# An antibody Fv against a Hymenobacter helix-turn-helix regulator

Target sequence: MSEPTPPTLAAQFAQRLLERDAPPPPPSQELEAVLDRIQAWLLPPGGTRDTRTHRRQARMLVALMQHPERSTEQLTAASGLEWRAGSRMSLVLFERGLTHRERRGRYFYHRLTRAAEDALLLVVAG

Starting Fv: VH: QVQLQESGPGLVKPSQTLSLTCSFSGFSLSNILNGVGWIRQPSGKGLEWLAHIDHKDEKRYNPSLKSRLTISKDTSKNQVSLKITSVTAADTAVYFCAHIHNLFLSISYWGQGTLVTVSS VL: DIQMTQSTSSLSASVGDRVTITCRASQSIDGELNWYQQKPGKAVKLLIYYADDLLSGVPSRFSGSGSGTDYTLTISSLQQEDFATYFCQQSGDLPLTFGQGTKLEIK

Predicted complex (target, then binder):
């Protein structure tokens, strides 16, 4: 296989004009970019500072977007929190209307509320 | 950007109903993370949370005053109202309207406050 | 109800000093604590939420710390504009409750 031919000046110029005139790309769906958007959404209106708390909550929400239900242990693991802190944070999501939870034996399983699904879909789609 | 403005009577006689209105801009109560609430501060004293309301019309009241409080919203007008029945001199305070983040229950933005005096 | 105690009601310091303001909850609140600044004639400002998360636009000389029942607000190098009353507020349980405030006076 020969080396690829370098683009001609005409091809390079045409490519720059196409990129200049292209519509903006859709928002990235890479995990870190999605987490950034969810974290920003969790801030107060006009807020711009990164926070550990919003990031951890964003990770819990992503875990529920990736699978329709999660145990408390799975949410805790997704957030990176120790069990007691993760269990508390998952309870906050339930108390504030972002999740439902259901006891099955000695475990709780969590799922997004319809309101949270609708809001997060808009945030992720950009 | 975010602005909240209280409006109220200034002076109310004992046993009457105190009515307050908050007009706000820069956010909408149709957003699941936004709430609006009321905090008061008697002269030279601490702050007391009274109530707040969220996008789903869920209402939270301070239990010590719950029987006397009614909070309501008009999402299309960006307004929230508070009523306090059967007022006494103990209800004399500066009343603040505020944005409350529904997940963290932090009081993100405050109005300037309006003084309400309960006096015969 | 969770009671919030700010043991110091008034504190005097000079510009450039490191100042700490303390807040104690009557039970563990797991970091669900917010700090506010109140100045006469101005709207109350949220400074810090969830114990240590600094709100955008708040100068970096402000920081928060603590866990369980004991929390602090620190101003690393006091400025003239930091004269104000500071309140903590817990969000771990309803009703939301505040400390009684600490008035910071600059000498």
């Amino acid at each position: 296989m020969s080396e690829p031919t370098p683009p001609t000046l005409a091809a390079q110029f045409a490519q720059r004009l196409l990129e200049r005139d292209a519509p903006p790309p859709p928002p990235s769906q890479e995990l870190e970019a999605v987490l950034d958007r969810i974290q920003a959404w969790l801030l107060p209106p006009g807020g711009t500072r990164d926070t550990r708390t919003h990031r951890r909550q964003a990770r819990m929400l992503v875990a529920l977007m990736q699978h329709p239900e999660r145990s408390t242990e799975q949410l805790t693991a997704a957030s990176g929190l120790e069990w007691r802190a993760g269990s508390r944070m998952s309870l906050v999501l339930f108390e504030r209307g972002l999740t439902h939870r259901e006891r099955r034996g000695r475990y709780f399983y969590h799922r997004l509320t319809r309101a949270a699904e609708d809001a997060l879909l808009l945030v992720v789609a950009g | 950007q975010v602005q909240l403005q209280e409006s109220g009577p200034g002076l109310v006689k004992p046993s009457q109903t105190l009515s307050l209105t908050c007009s706000f801009s820069g956010f909408s109560l149709s957003n699941i993370l936004n709430g609006v609430g009321w905090i008061r501060q008697p002269s030279g004293k601490g702050l007391e949370w009274l109530a707040h309301i969220d996008h789903k019309d869920e209402k939270r009241y301070n239990p010590s005053l719950k029987s006397r409080l009614t909070i309501s919203k008009d999402t299309s007008k960006n307004q929230v109202s508070l009523k306090i029945t059967s007022v006494t001199a103990a209800d004399t305070a500066v009343y603040f309207c505020a944005h409350i983040h529904n997940l963290f229950l932090s009081i993100s933005y405050w109005g300037q406050g309006t003084l309400v005096t309960v006096s015969s | 109800d969770i009671q919030m105690t700010q043991s110091t009601s008034s504190l005097s310091a000079s510009v450039g000093d490191r100042v700490t303001i303390t807040c104690r909850a009557s039970q563990s609140i797991d970091g669900e604590l917010n700090w506010y600044q109140q100045k006469p004639g101005k709207a109350v400002k949220l400074l810090i939420y969830y114990a240590d998360d600094l709100l955008s636009g708040v100068p970096s000389r402000f920081s928060g710390s603590g866990s369980g029942t004991d929390y602090t607000l620190t101003i690393s190098s006091l400025q003239q504009e930091d004269f104000a009353t500071y309140f903590c507020q817990q969000s771990g349980d309803l009703p939301l409750t505040f400390g009684q405030g600490t008035k910071l006076e600059i000498k």

The target was a helix-turn-helix transcriptional regulator from Hymenobacter. Its site combined a hydrophobic patch (W41, L42, L98, A115), a loop running from L43 through P44 and P45 toward H54, and the helical arginines R88 and R96.

Binder residues carry the prefix VH or VL, and unprefixed residues belong to the target. Numbering is sequential along each chain. All structures and changes in binding were predicted, not measured.

## The hydrophobic patch and its surroundings

Introducing VH L33Y/VH L105R/VL D52N was predicted to weaken binding greatly. VH L33 had rested against W41 and L42, and VH L105 against R96, while VL D52 had no stable partner. The variant could not be placed reliably. Crowding of the patch or repulsion between arginines might have been responsible.

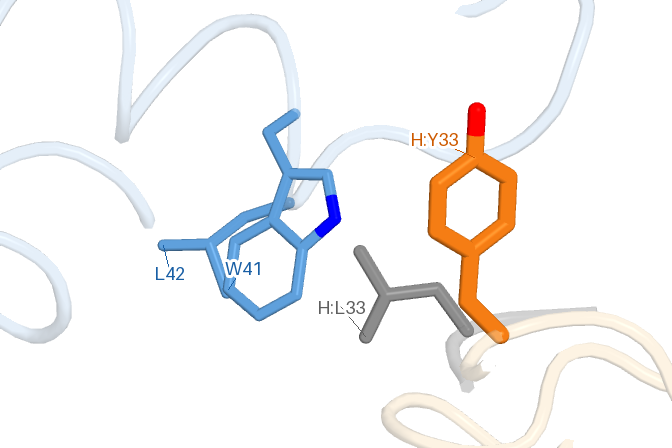
VH L33Y is shown with the old side chain gray, the new one orange, and target W41 and L42 blue. These views use one predicted model apiece and draw its polar contacts as dashes; the text counts only contacts that most of the models share.

Against the running best, still the starting Fv, VH I32V/VH H55F/VH Y109T was predicted to leave binding about the same. The valine kept W41 but exchanged L98 and A115 for A119, and the phenylalanine settled against A115. The threonine lost the tyrosine's packing and hydrogen bond at P45. Gains and losses may have cancelled, and the mutations were not kept.

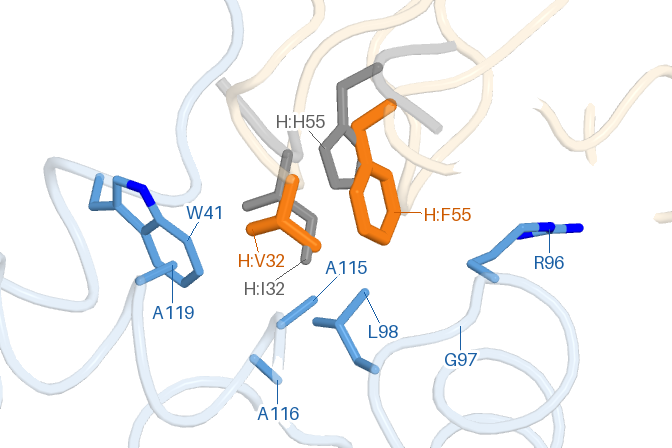
VH I32V and VH H55F are shown with target W41, L98, A115 and A119.

## The loop near H54 and the arginine face

The VL Y49A variant probably bound more strongly, according to the prediction, and became the running best. Alanine gave up the framework tyrosine's packing and hydrogen bond with H54, while VH L103 gained contact with L98. The local loss did not explain the improvement, although the Fv may have settled differently.

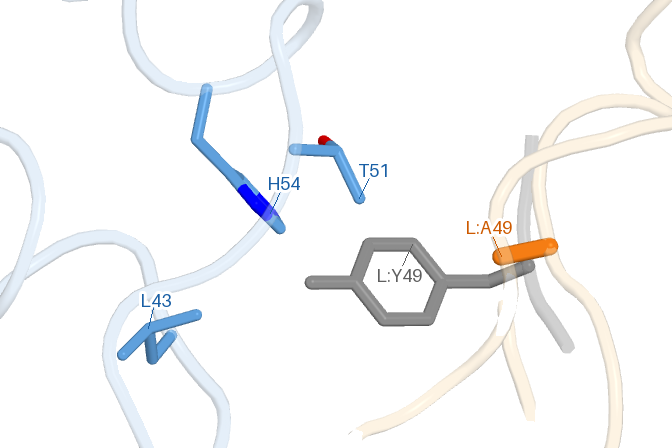
VL Y49A is shown with target L43, T51 and H54.

With VL Y50S/VL G92Q, predicted affinity decreased relative to the running best. Serine lost the tyrosine's contact with T53. Glutamine only grazed R96, and the glycine's backbone hydrogen bond to R88 disappeared, as did the contact of VH L103 with L98. Either mutation could have been at fault.

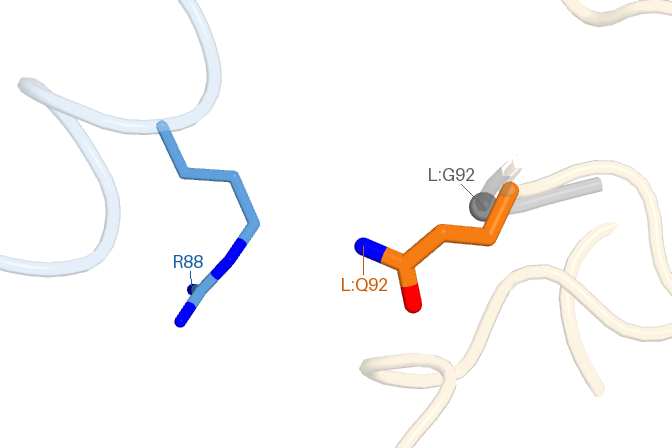
VL G92Q is shown with target R88.

The modelled complex bearing VH L103V/VL D53S was likely far looser than that of the running best. VH L103 had lain against R96 and L98, its backbone bonded to R96, and VL D53 had hydrogen-bonded to T51 and T53. No dependable arrangement emerged, perhaps because the shorter side chains fell short of their partners.

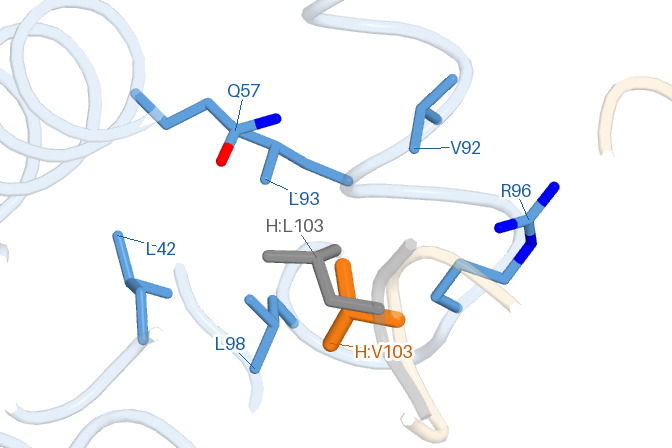
VH L103V is shown with target V92, R96 and L98.

What VH L33N/VH F104M/VL S56G produced was much weaker predicted binding. Previously, VH L33 had covered W41 and L42, VH F104 had met H54, and VL S56 had brushed T48. The new contacts were uncertain, but a polar amide would plausibly suit the hydrophobic patch poorly.

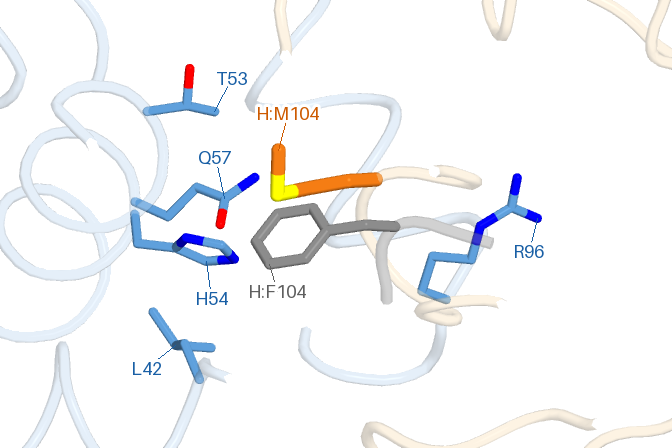
VH F104M is shown with target T53, H54 and Q57.

When VL D53N was introduced alone, binding was predicted to weaken sharply. Aspartate had hydrogen-bonded to T51 and T53, whereas the variant found no convincing placement. Asparagine is similar in size but neutral, with a donor replacing one acceptor. This particular background, with VL A49, may have depended on the carboxylate's bonds.

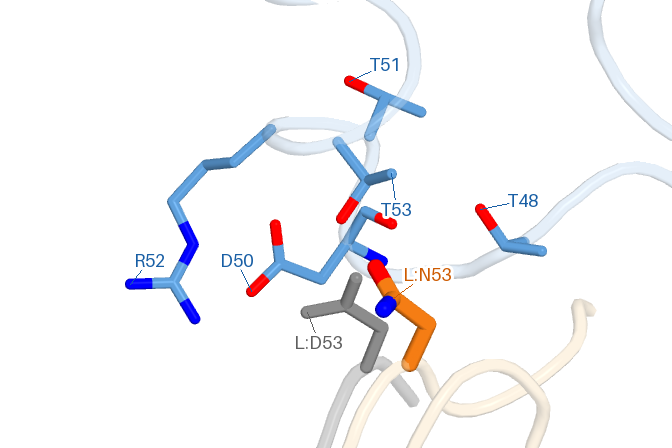
VL D53N is shown with target T51, R52 and T53.

## Around VH CDR1 and CDR3

Against the running best, VH H101Y was predicted to make a far poorer binder. Histidine had hydrogen-bonded to the L42 backbone while lying against P44. With tyrosine, the complex could not be modelled confidently, suggesting that the longer ring was hard to accommodate there.

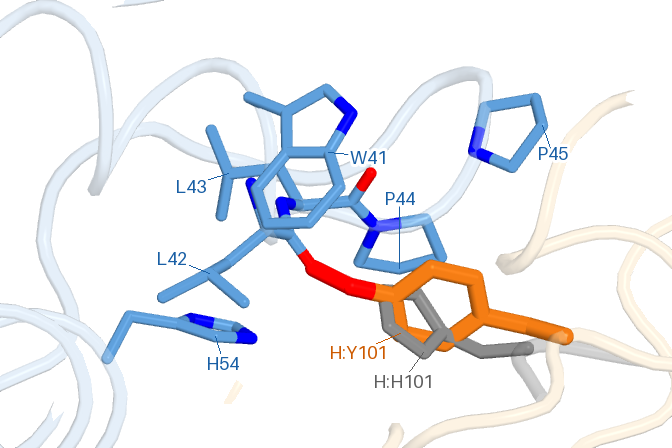
VH H101Y is shown with target L42, L43 and P44.

The VH I32V/VL E32D variant probably bound far less strongly, as computed. VH I32 had contacted W41 and A115, and VL E32 had formed a salt bridge with R88. No reliable structure showed what replaced these. Since VH I32V had been tolerated in another combination, suspicion fell on the aspartate's shorter reach, though neither mutation was isolated.

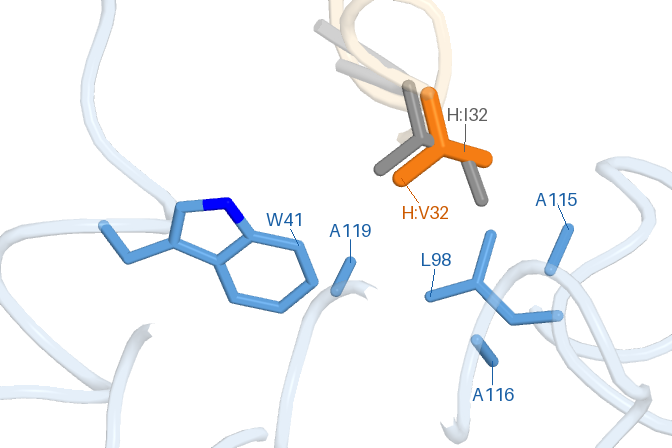
VH I32V is shown with target W41, L98 and A115.

With VH N34Q/VH L105Q, predicted affinity fell far below that of the running best. VH Q34 pressed against P45, which asparagine had only skimmed, and VH Q105 kept the packing on R96 while adding a hydrogen bond. These gains did not explain the result. The cost of stripping water from polar groups may have outweighed them.

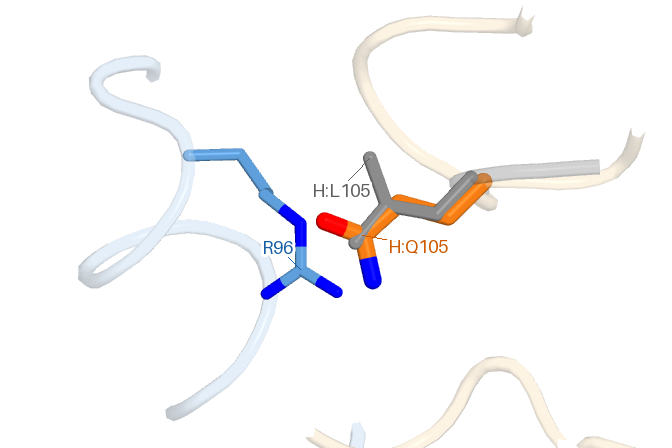
VH L105Q is shown with target R96.

The complex bearing VH S108F was predicted to be looser than that of the running best. Phenylalanine leaned on P44, which serine had scarcely reached, and VL Y50 gained contact with H54. The contacts offered no clear reason for the decline, and the VL Y49A design remained the running best.

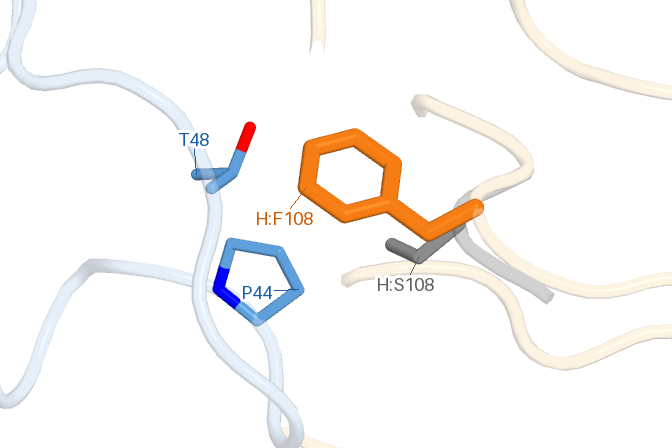
VH S108F is shown with target P44 and T48.

## The R49 loop and the flanking helices

What VH K56H/VL L54F produced was tighter predicted binding, and both mutations were carried forward. Neither old residue had held a steady contact in the running best. VH H56 now lightly touched A115, the VL F54 backbone hydrogen-bonded to R49, and VH L103 shifted from L98 to V92. Because the new bond came from the backbone, any help from the ring may have been indirect.

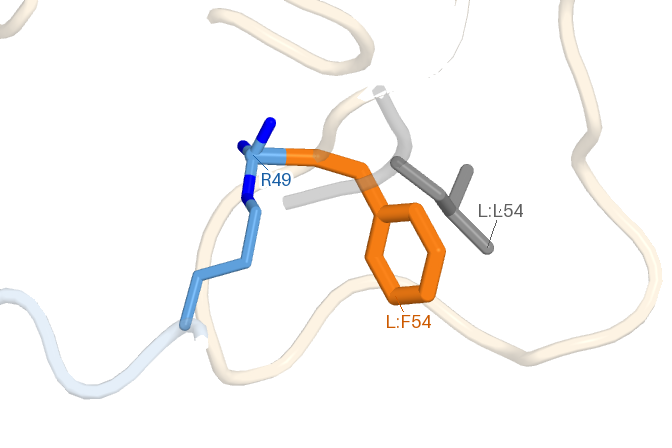
VL L54F is shown with target R49.

Introducing VH L33I/VL F54L was predicted to weaken binding greatly. Isoleucine, which branches nearer the backbone than leucine, kept W41 but lost L42. VL L54 lost the bond to R49, and its neighbours VL D53 and VL L55 released R49 and P44, respectively. A new hydrogen bond from VH N31 to W41 apparently could not compensate.

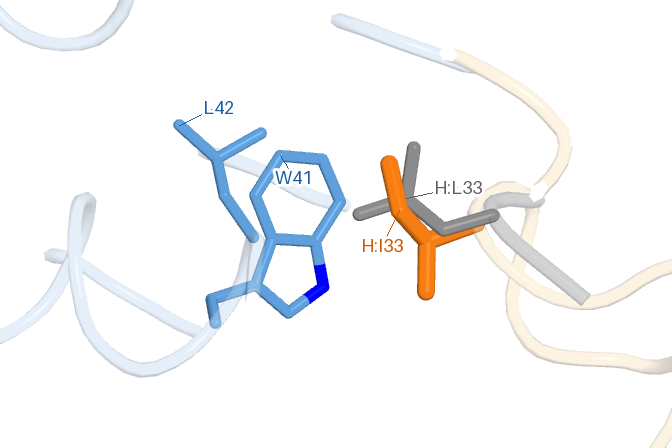
VH L33I is shown with target W41 and L42.

Against the running best, VH F104Y/VL G92P was predicted to leave binding essentially unchanged, and it was not kept. Tyrosine retained H54 but lost Q57. Proline gave up the glycine's backbone bond to R88, while the VL S91 backbone gained one to R96, possibly an even exchange.

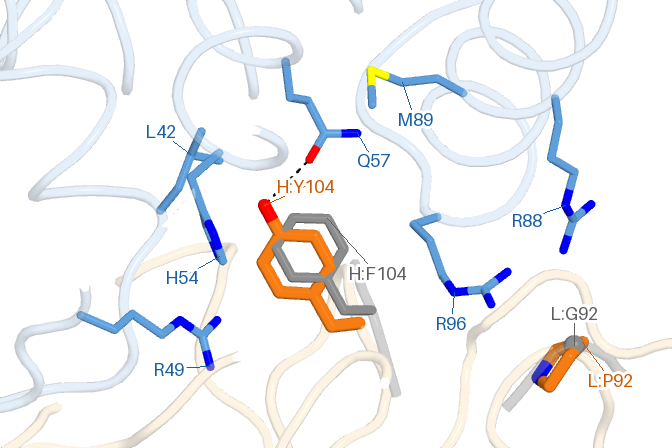
VH F104Y and VL G92P are shown with target H54, Q57, R88 and R96.

The VL A49Y/VL D53N/VL G92Y variant was expected to bind far more strongly, and it became the running best. Where alanine had made no lasting contact, the restored VL Y49 lay against P44, T48 and H54 and hydrogen-bonded to H54. VL N53 touched T53 in place of the aspartate's R49 and T51. VL Y92 kept the backbone bond to R88 and added packing against it.

Nearby, VL F54 and VL S56 bonded backbone to backbone with R49 and G47, respectively, and the VL V58 backbone bonded to R49, although VH F27 and VH S108 left the prolines. This broader hold on the loop may have made the aspartate dispensable. Earlier predictions had favored removing VL Y49 and disfavored VL D53N, so the credit belonged to the combination in this background.

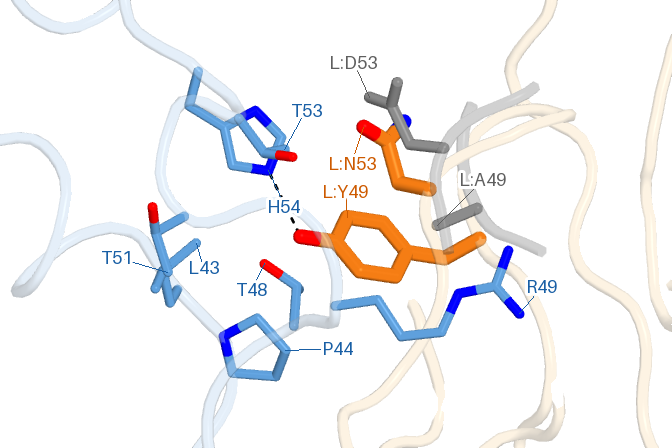
VL A49Y and VL D53N are shown with target P44, T48, R49, T53 and H54.

## VH CDR3 between L42 and R96

With VH H101Y/VH L105F/VL F54L, predicted affinity decreased steeply relative to the running best. VH Y101 kept the histidine's contacts and added L43, and VH F105 still met R96. However, VL L54 traded R49 for a backbone bond to T48, VH L33 lost L42, and VH I32 lost A119. Despite gains elsewhere in VH CDR3, the larger rings may have displaced neighbouring contacts.

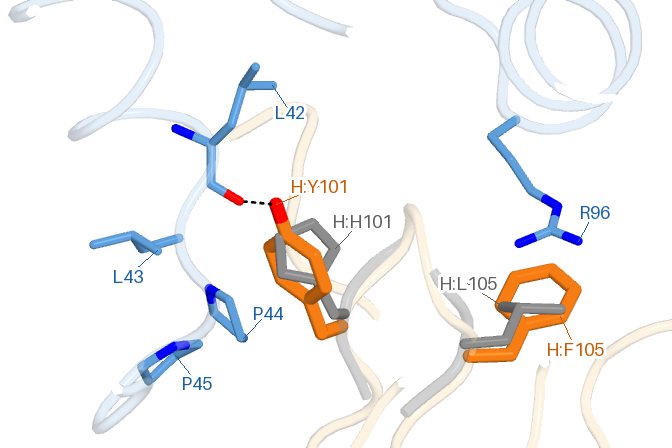
VH H101Y and VH L105F are shown with target L42, L43, P44 and R96.

The modelled complex bearing VH L105E was likely far looser than that of the running best. Glutamate preserved the leucine's packing on R96 and added a salt bridge, so the contacts alone did not explain the loss. As with glutamine here, burying a polar group may have cost more than its bond returned.

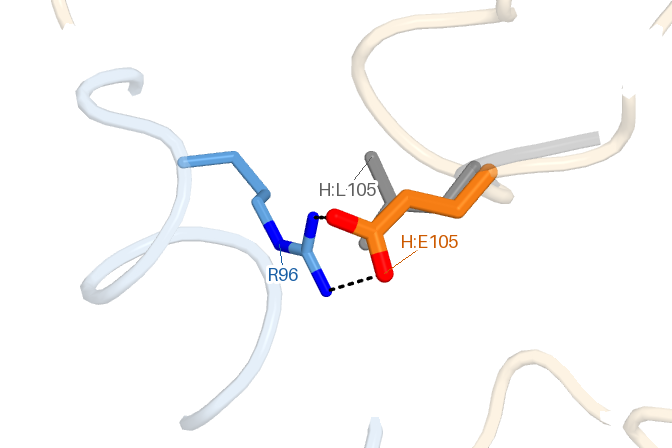
VH L105E is shown with target R96.

## What the target wants from a binder

The best design overall carried VH K56H/VL D53N/VL L54F/VL G92Y relative to the start. It was predicted to bind far better than the starting Fv, with a confidently modelled interface.

Final Fv: VH: QVQLQESGPGLVKPSQTLSLTCSFSGFSLSNILNGVGWIRQPSGKGLEWLAHIDHHDEKRYNPSLKSRLTISKDTSKNQVSLKITSVTAADTAVYFCAHIHNLFLSISYWGQGTLVTVSS VL: DIQMTQSTSSLSASVGDRVTITCRASQSIDGELNWYQQKPGKAVKLLIYYADNFLSGVPSRFSGSGSGTDYTLTISSLQQEDFATYFCQQSYDLPLTFGQGTKLEIK

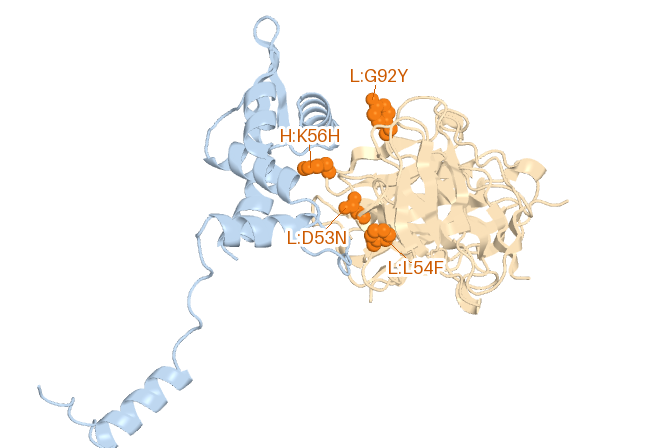
The final complex is shown with the target pale blue, the binder pale orange, and side chains differing from the start as orange spheres.

The predictions favored aliphatic side chains on the helical surfaces: VH I32 and VH L33 at W41, VH L103 against M89, V92 and R96, and VH L105 alongside R96. At R88 they favored the long acidic VL E32 together with the aromatic VL Y92, while VL D30 paired with R84.

Along the loop, they favored rings combined with hydrogen bonds: VH H101 at L42 and P44, VH Y109 at P45, VH F104 at H54, and VL F54 and VL S56 pairing with the target backbone. VL Y49 and VL N53 were favored in combination with VL F54 and VL Y92, and their value depended on context.

The predictions argued against enlarging VH H101 or VH S108, and against placing an acid at VH 105 simply because R96 was near. Every variant replacing VH L33 or VH L105, or shortening VH L103 or VL E32, fared far worse, although most carried other mutations too.